# Fitting an antibody Fv to a bacterial VOC family protein

A tryptophan on a strand near the N-terminus marks this site on the target, a bacterial VOC family protein. Around it lie tyrosines, acidic side chains and methionine-bearing loops. All structures and binding outcomes here were computed, and none was measured.

Target sequence: MGAPVEWFDIMGKDGEQLKKFYSSLFGWKINSDNPMNYGVTDTDSGRGIGGGIATDEQGQPSVTIYITVKDINAKLKEIKTSGGSVLIERTVIPEMVTFAIFSDPDGNKIGLVEETECHDG

Starting Fv: VH: QVQLVQSGSELKKPGASVKVSCKASGYVSKYMIINWVRQAPGQGLEWMGWIAFENDKLTYAQGFTGRFVFSLDTSVSTAYLQISSLKAEDTAVYYCARELFEPGLAFFTNKGLDVWGQGTTVTVSS VL: DIQMTQSPSTLSASVGDRVTITCRASQSVFSYLAWYQQKPGKAPKLLIYKASRLHSGVPSRFSGSGSGTEFTLTISSLQPDDFATYYCQQYWEVPYTFGQGTKLEIK

A model of the two together, with the target as the first chain:
């Protein structure tokens, strides 16, 4: 069974311009009512995945996906033997999330999120 | 696990001020946002606004943009609600409640108001 | 502002019953909907977040469903500890708003 993609990030030098671009062209409702002005969208009600749109502080454009896995360290070992590399090791943010960042063989930066044993949600 | 412990109940006269504290104990994340929620006697829950530990950014609900002031003292992990020029209609239980928000991982992290203080009853009577 | 409307306002039920409470938003809040339980004199307690995800430590007889504008909280087999007032709350956009509450009473 494949590991799901559950989130995306679209980052660039002008996050406000990007929010306007995607909302006007694709009808995304984007909410930035948070302390960091991070744009959040569900893209479509009840289908697909949601994501974020924001400014990258270094001005670097990127599209990143986040793959949910059961064991980040086991997956990072497999990634390294398959031609990828680790950019950010397994990192625990207490009470929030466990994540990592890797680079695939062509240099795309991809996120991993560790599945919590979510029971019914 | 984080706990939010609020200051004790207050009995005030109209025109006075009150300052309610909300101290976080345990591990306190920089991604913590303290929401304030009011519940008047026999009424439902009313969101008053929030203040963020990361950058002290805040927002007030429309009806709370005047006499109500949120503040933080991050050195002691404490949020404050100050109400000036108290009126009888300010009589309520005031709750602080934690929201966690991390940019880029919001889908995985934001669980609404997942930890609540025990509430502080403010009674305003002449 | 997004108005949240709960139904019913009061519900009488017996231990063992299946109970359903609904919450309607005046515009889409997608899945950013939480359910809280509050007992008299106590603070609210989170039950469900993201419309359907069970908060840690909450019994599995509680479940949530829905997206967009229509949401449901279900208790599959009511227990004595479940008699309380239940609130839905949207946290898609500020101002966050609560439903008016549903009081679940013993029959």
């Amino acid at each position: 069974m494949g590991a799901p993609v559950e989130w995306f990030d679209i980052m660039g030098k002008d996050g406000e311009q990007l929010k306007k671009f995607y909302s006007s062209l694709f009808g995304w409702k984007i909410n930035s009512d948070n302390p960091m002005n991070y744009g959040v969208t569900d893209t479509d009600s009840g289908r697909g995945i949601g994501g974020g749109i924001a400014t990258d502080e270094q001005g670097q454009p990127s599209v990143t996906i986040y793959i949910t896995v059961k064991d980040i360290n086991a997956k990072l070992k497999e990634i390294k033997t398959s031609g990828g590399s680790v950019l950010i090791e397994r990192t625990v943010i207490p009470e929030m999330v466990t994540f990592a960042i890797f680079s695939d063989p062509d240099g795309n930066k991809i996120g991993l999120v560790e599945e919590t044993e979510c029971h019914d949600g | 696990q984080v706990q939010l412990v609020q200051s004790g109940s207050e009995l005030k006269k109209p025109g006075a001020s009150v300052k309610v504290s909300c101290k976080a104990s345990g591990y306190v994340s920089k991604y913590m946002i303290i929401n304030w929620v009011r519940q008047a006697p026999g009424q439902g829950l009313e969101w008053m606004g929030w203040i963020a530990f990361e950058n002290d950014k805040l927002t007030y609900a429309q009806g709370f943009t005047g006499r109500f002031v949120f503040s933080l003292d991050t050195s002691v992990s404490t949020a404050y609600l100050q109400i000036s020029s108290l009126k009888a209609e300010d009589t309520a239980v005031y709750y602080c409640a934690r929201e966690l928000f991390e940019p880029g991982l919001a889908f995985f992290t934001n669980k609404g108001l997942d930890v609540w203080g025990q509430g502080t009853t403010v009674t305003v009577s002449s | 502002d997004i108005q949240m409307t709960q139904s019913p306002s009061t519900l009488s039920a017996s231990v063992g019953d299946r109970v359903t409470i609904t919450c309607r938003a005046s515009q889409s809040v997608f899945s950013y909907l939480a359910w809280y339980q509050q007992k008299p004199g106590k603070a609210p307690k989170l039950l469900i977040y993201k419309a359907s995800r069970l908060h840690s430590g909450v019994p599995s007889r509680f479940s949530g469903s829905g997206s967009g504008t229509e949401f449901t909280l279900t208790i599959s087999s009511l227990q004595p500890d479940d008699f309380a007032t239940y609130y839905c709350q949207q946290y898609w956009e500020v101002p966050y708003t609560f439903g008016q509450g549903t009081k679940l009473e013993i029959k």

Numbering runs sequentially along each chain. Binder residues are marked VH or VL, and unmarked residues belong to the target. Each mutant was built on, and compared with, the current lead, meaning the best design up to that point.

## 1. VH p.Ala52Leu

VH Ala52, in CDR-H2, rested against Pro35. Our calculations indicated that leucine disfavored complex formation. It reached Met36 as well, but VH Asn55 lost its hydrogen bond to the Pro35 backbone, suggesting that the extra bulk disturbed a close fit.

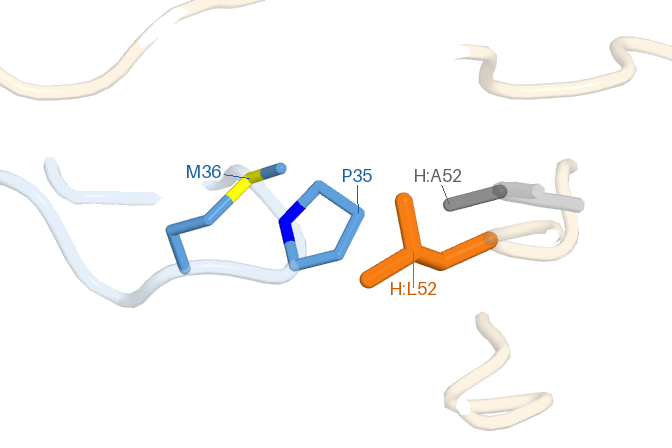
VH p.Ala52Leu beside Pro35 and Met36, with the old side chain gray, the new one orange and target residues blue. Only one of the repeated predictions is pictured each time, with dashes for its possible hydrogen bonds; some don't hold up in repeat predictions, and the text doesn't count them.

## 2. VH p.Arg98Pro, p.Gly104His, p.Phe108Ile and VL p.Tyr32Asn

In CDR-H3, VH Arg98 formed a salt bridge with Glu95, the VH Gly104 backbone hydrogen-bonded to Tyr38, and VH Phe108 lay against Glu6, Trp7, Tyr66, Val97 and Val113. VL Tyr32, in CDR-L1, grazed Trp7 and Val40. Given these mutations, the model expected greatly diminished binding. It could not place the Fv reliably. Proline cannot make that salt bridge and isoleucine lacks a ring, but no single mutation could be blamed.

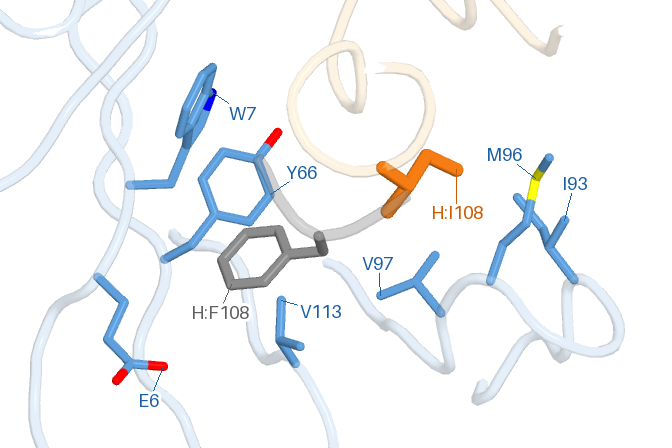
VH p.Phe108Ile with Glu6, Trp7, Tyr66, Ile93, Met96, Val97 and Val113.

## 3. VL p.Leu54Lys

VL Leu54, in CDR-L2, only brushed Asp120 and Gly121. Lysine left the predicted grip much as it was. It skimmed Glu117, while VH Lys111 gained a hydrogen bond to the Glu95 backbone. The position was probably too peripheral to matter.

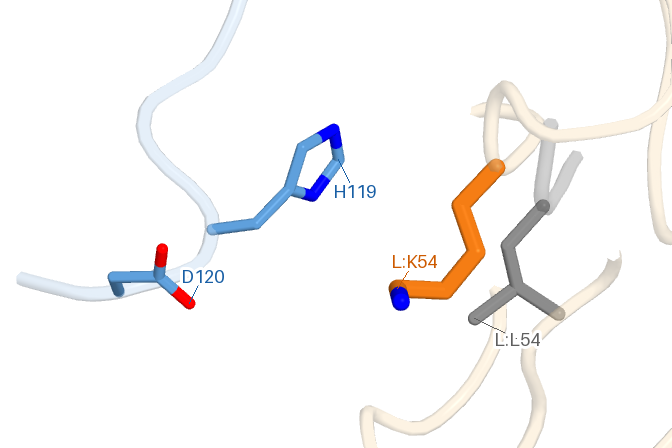
VL p.Leu54Lys near His119 and Asp120.

## 4. VH p.Asn55Leu, p.Phe108Met and VL p.Tyr32Met, p.Leu54Lys

VH Asn55 hydrogen-bonded to the Pro35 backbone, VH Phe108 covered the patch around Trp7 and Tyr66, and both VL residues made glancing contacts. The calculations indicated that this set disfavored binding. VH Leu55 met Pro35 and Met36, VH Met108 kept only Trp7, and neither VL position held a steady contact. VH Val2 also lost its backbone hydrogen bond to Glu95, which now lay near the like-charged VH Asp114. Losing the ring and the hydrogen bonds plausibly contributed, though their effects were not separated.

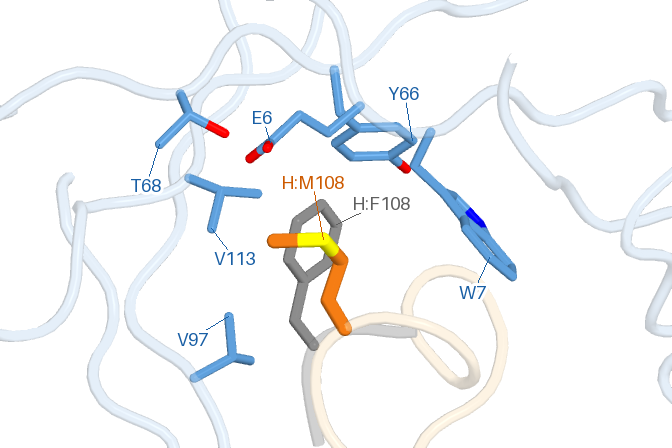
VH p.Phe108Met with Glu6, Trp7, Tyr66, Thr68, Val97 and Val113.

## 5. VH p.Leu105Phe

VH Leu105, in CDR-H3, sat against Tyr66 and Phe99. With phenylalanine, the model expected essentially unaltered binding. The ring added Val97 and Val113, but VH Phe108 lost Tyr66, so the neighbors may simply have redistributed the same hydrophobic surface.

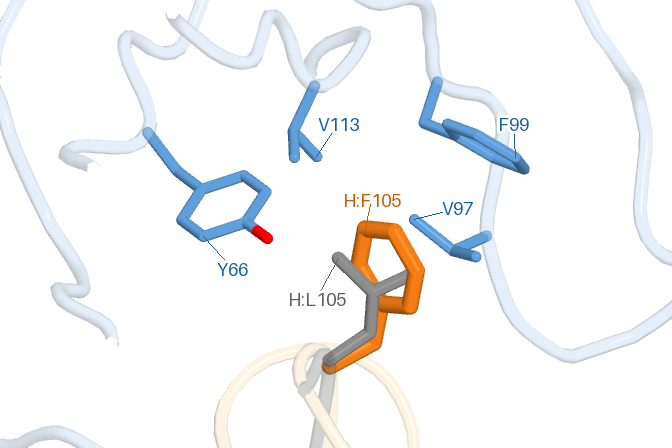
VH p.Leu105Phe among Tyr66, Val97, Phe99 and Val113.

## 6. VH p.Phe107Leu

VH Phe107, also in CDR-H3, touched Glu6 and Trp7. Substituting leucine kept the modelled grip about the same. Leucine retained Trp7 but not Glu6, and VH Phe108 slipped off Tyr66. An aromatic ring appeared dispensable at VH 107.

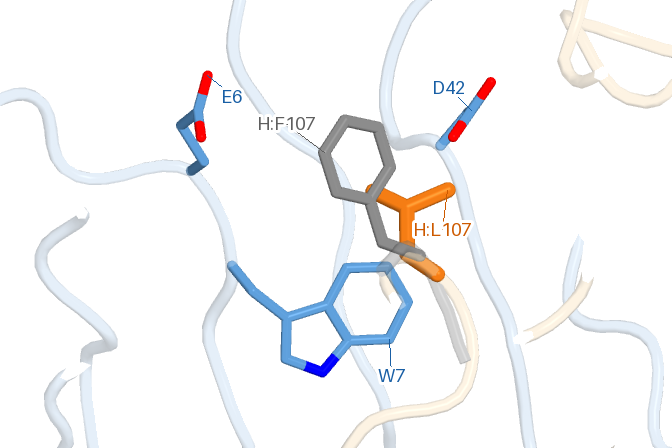
VH p.Phe107Leu with Glu6, Trp7 and Asp42.

## 7. VL p.Trp92Leu

VL Trp92, in CDR-L3, leaned on Lys29, Asn31 and Val40. Our calculations indicated that leucine favored complex formation, and this mutant became the current lead. Leucine kept only Asn31, but VL Phe30 gained Val40 and Thr41, and VH Ala106 reached Tyr38. Removing the bulky indole probably let neighboring residues settle closer.

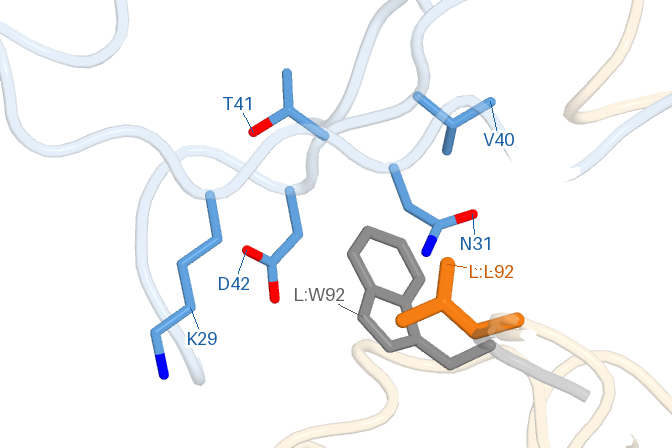
VL p.Trp92Leu with Lys29, Asn31, Val40, Thr41 and Asp42.

## 8. VH p.Phe107Tyr

VH Phe107 still lay against Glu6 and Trp7. Given tyrosine, predicted binding hardly moved. The Trp7 contact survived, while VH Pro103 stopped packing against Tyr38 and VL Arg53 lost a salt bridge to Glu6. As with leucine, covering Trp7 seemed sufficient.

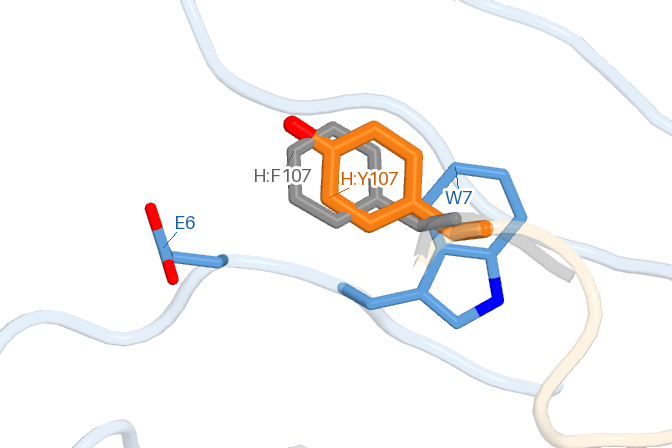
VH p.Phe107Tyr beside Glu6 and Trp7.

## 9. VH p.Val28Ile

VH Val28, in CDR-H1, had no persistent contact with the target. Isoleucine left the computed grip about where it was. It found no partner either, so the added carbon presumably had nothing to bury.

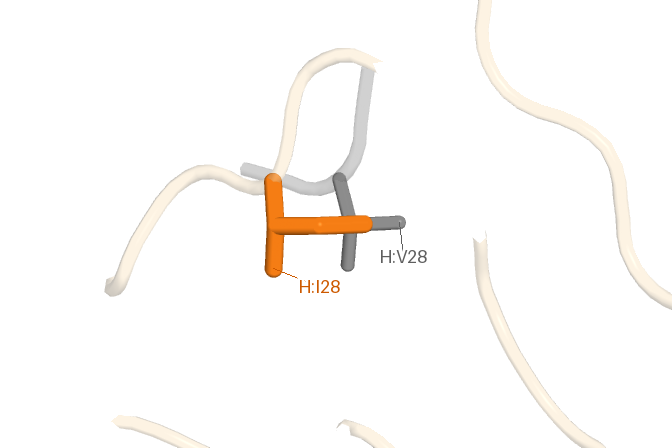
VH p.Val28Ile, with no target residue near enough to draw.

## 10. VH p.Arg98Trp

VH Arg98 paired with Glu95. The calculations indicated that tryptophan disfavored the complex. The indole met Met96 and some contacts formed elsewhere, but the salt bridge vanished and VH Phe107 lost Glu6. Hydrophobic bulk was probably a poor substitute for a complementary charge.

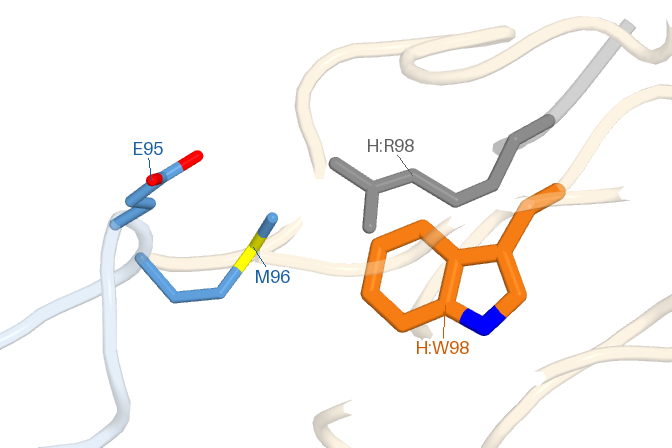
VH p.Arg98Trp near Glu95 and Met96.

## 11. VH p.Glu102Gln

VH Glu102, in CDR-H3, rested on Met96. With glutamine, the model expected little change in binding. The amide only brushed Ile93 and Met96, and VH Phe107 lost Glu6. The negative charge apparently neither helped nor hurt much.

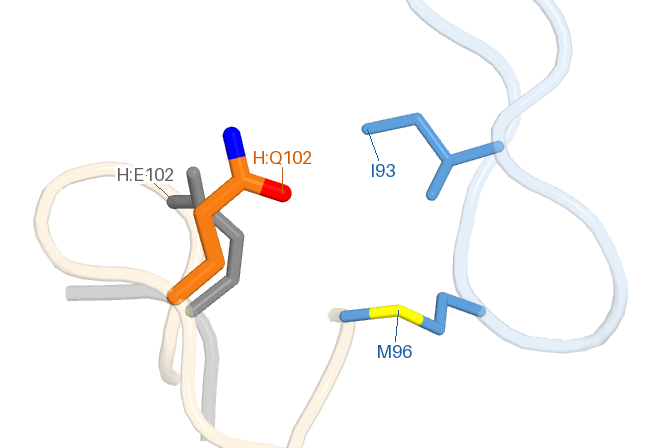
VH p.Glu102Gln beside Ile93 and Met96.

## 12. VH p.Ser29Asn

VH Ser29, in CDR-H1, made slight contact with Met96. Asparagine neither tightened nor loosened the predicted grip appreciably. It skimmed Ile93, Pro94 and Met96, a nonpolar stretch that likely offered an amide little.

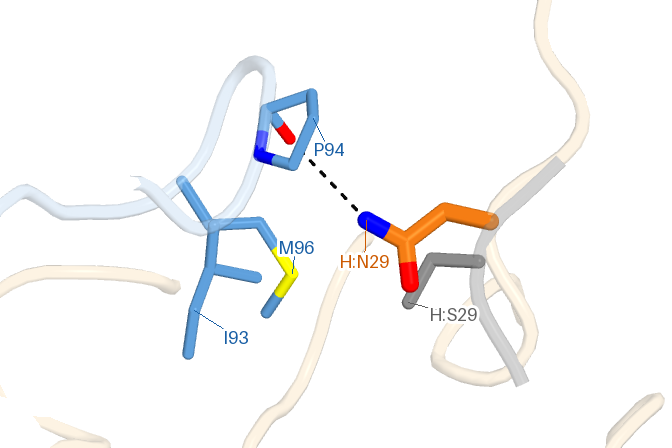
VH p.Ser29Asn with Ile93, Pro94 and Met96.

## 13. VH p.Glu102Ile, p.Pro103Val, p.Gly104Ser and p.Phe107Tyr

In the current lead's CDR-H3, VH Glu102 touched Met96, and VH Pro103 lay against Met36 and Tyr38, hydrogen-bonding to the latter through its backbone. VH Gly104 grazed Trp7, Asp9, Tyr38 and Tyr66, while VH Phe107 met Glu6 and Trp7. Our calculations indicated that the combination favored complex formation, and it became the current lead.

VH Ile102 spanned Ile93 and Met96, VH Val103 kept the packing without the hydrogen bond, VH Ser104 hydrogen-bonded to Asp9, and VH Tyr107 stayed on Trp7. VH Ala106 lost Tyr38, and VH Phe108 lost Val97. A hydroxyl facing a carboxylate and an aliphatic group facing a nonpolar patch could both have helped. Only the tyrosine had been tried alone, to no clear effect, so credit stayed with the set.

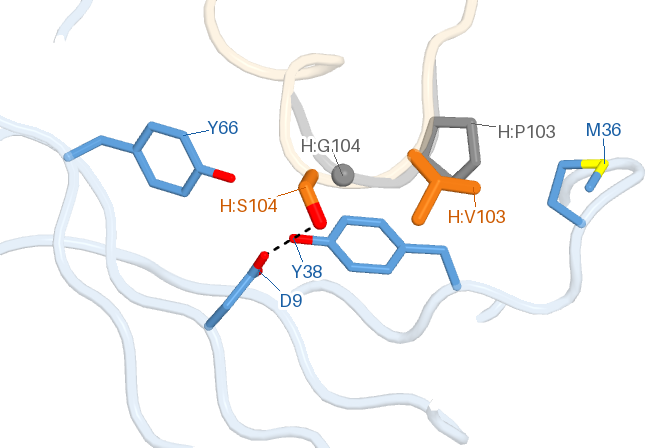
VH p.Gly104Ser and p.Pro103Val with Asp9, Met36, Tyr38 and Tyr66.

## 14. VH p.Thr109Val

VH Thr109, in CDR-H3, contacted Met96 and Val97. Given valine, the model expected improved binding, making this mutant the current lead. Both contacts remained, while VH Ser29 gained Met96 and VH Ile102 lost it. Valine has threonine's shape with a methyl replacing the hydroxyl, which probably suited these nonpolar partners better.

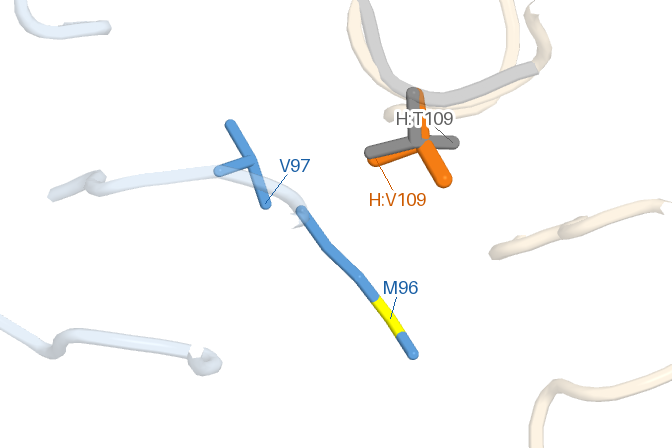
VH p.Thr109Val against Met96 and Val97.

## 15. VH p.Tyr31Arg, p.Asn55Arg, p.Ser104Ala and VL p.Leu92Asp

VH Tyr31, in CDR-H1, covered Ile93 and Met96. VH Asn55 and VH Ser104 hydrogen-bonded to the Pro35 backbone and Asp9 respectively, and VL Leu92 touched Asn31. These mutations sharply loosened the predicted grip. No dependable binding mode emerged, leaving no contacts to interpret. Placing charges near nonpolar surface and deleting the serine hydroxyl were possible causes, neither tested separately.

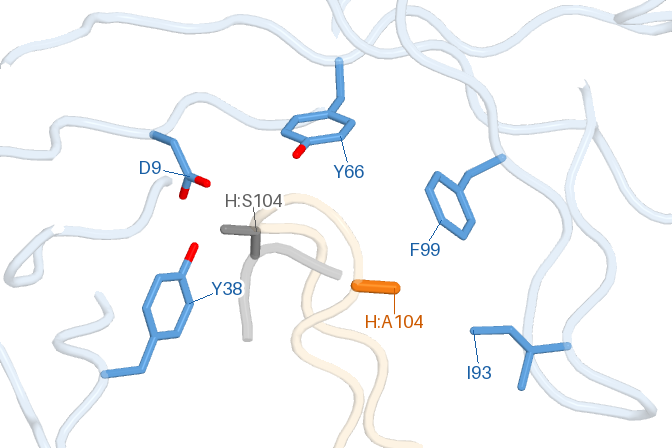
VH p.Ser104Ala, superimposed on the earlier design's pose, with Asp9, Tyr38, Tyr66, Ile93 and Phe99.

## The resulting Fv and what the target wants

Mutant 14 was the best overall, with a confidently modelled interface and far better predicted binding than the starting Fv. It carried VL p.Trp92Leu with VH p.Glu102Ile, p.Pro103Val, p.Gly104Ser, p.Phe107Tyr and p.Thr109Val.

Final Fv: VH: QVQLVQSGSELKKPGASVKVSCKASGYVSKYMIINWVRQAPGQGLEWMGWIAFENDKLTYAQGFTGRFVFSLDTSVSTAYLQISSLKAEDTAVYYCARELFIVSLAYFVNKGLDVWGQGTTVTVSS VL: DIQMTQSPSTLSASVGDRVTITCRASQSVFSYLAWYQQKPGKAPKLLIYKASRLHSGVPSRFSGSGSGTEFTLTISSLQPDDFATYYCQQYLEVPYTFGQGTKLEIK

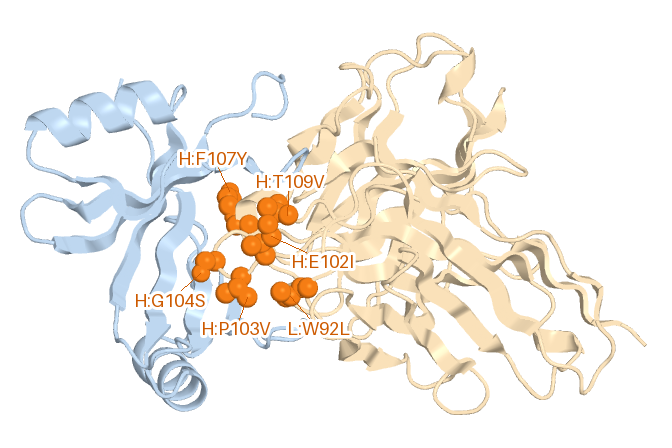
The final complex, with the target pale blue, the Fv pale orange and side chains that differ from the start as orange spheres.

The predictions favored a largely hydrophobic CDR-H3 over Trp7, Tyr66, Phe99 and Val113. The best design kept phenylalanine at VH 108, whose replacements came only in unfavorable combinations. VH 105 accepted leucine or phenylalanine, and VH 107 took either of those or tyrosine. The Ile93 to Val97 stretch suited nonpolar partners, most clearly valine at VH 109, alongside VH Tyr31 and VH Ile102. VH Phe101 and VH Val103 covered Met36 and Tyr38.

The favored polar contacts were VH Ser104 with Asp9 and VH Asn55 with the Pro35 backbone. Arginine was preferred to tryptophan at VH 98, although its salt bridge was not among the final contacts. Leucine was preferred to tryptophan at VL 92, apparently leaving room for VL Phe30.

The predictions argued against extra bulk at VH 52 and, less directly, against new charges at VH 31, VH 55 and VL 92. The changes at peripheral VH 28, VH 29 and VL 54 offered no computed gain.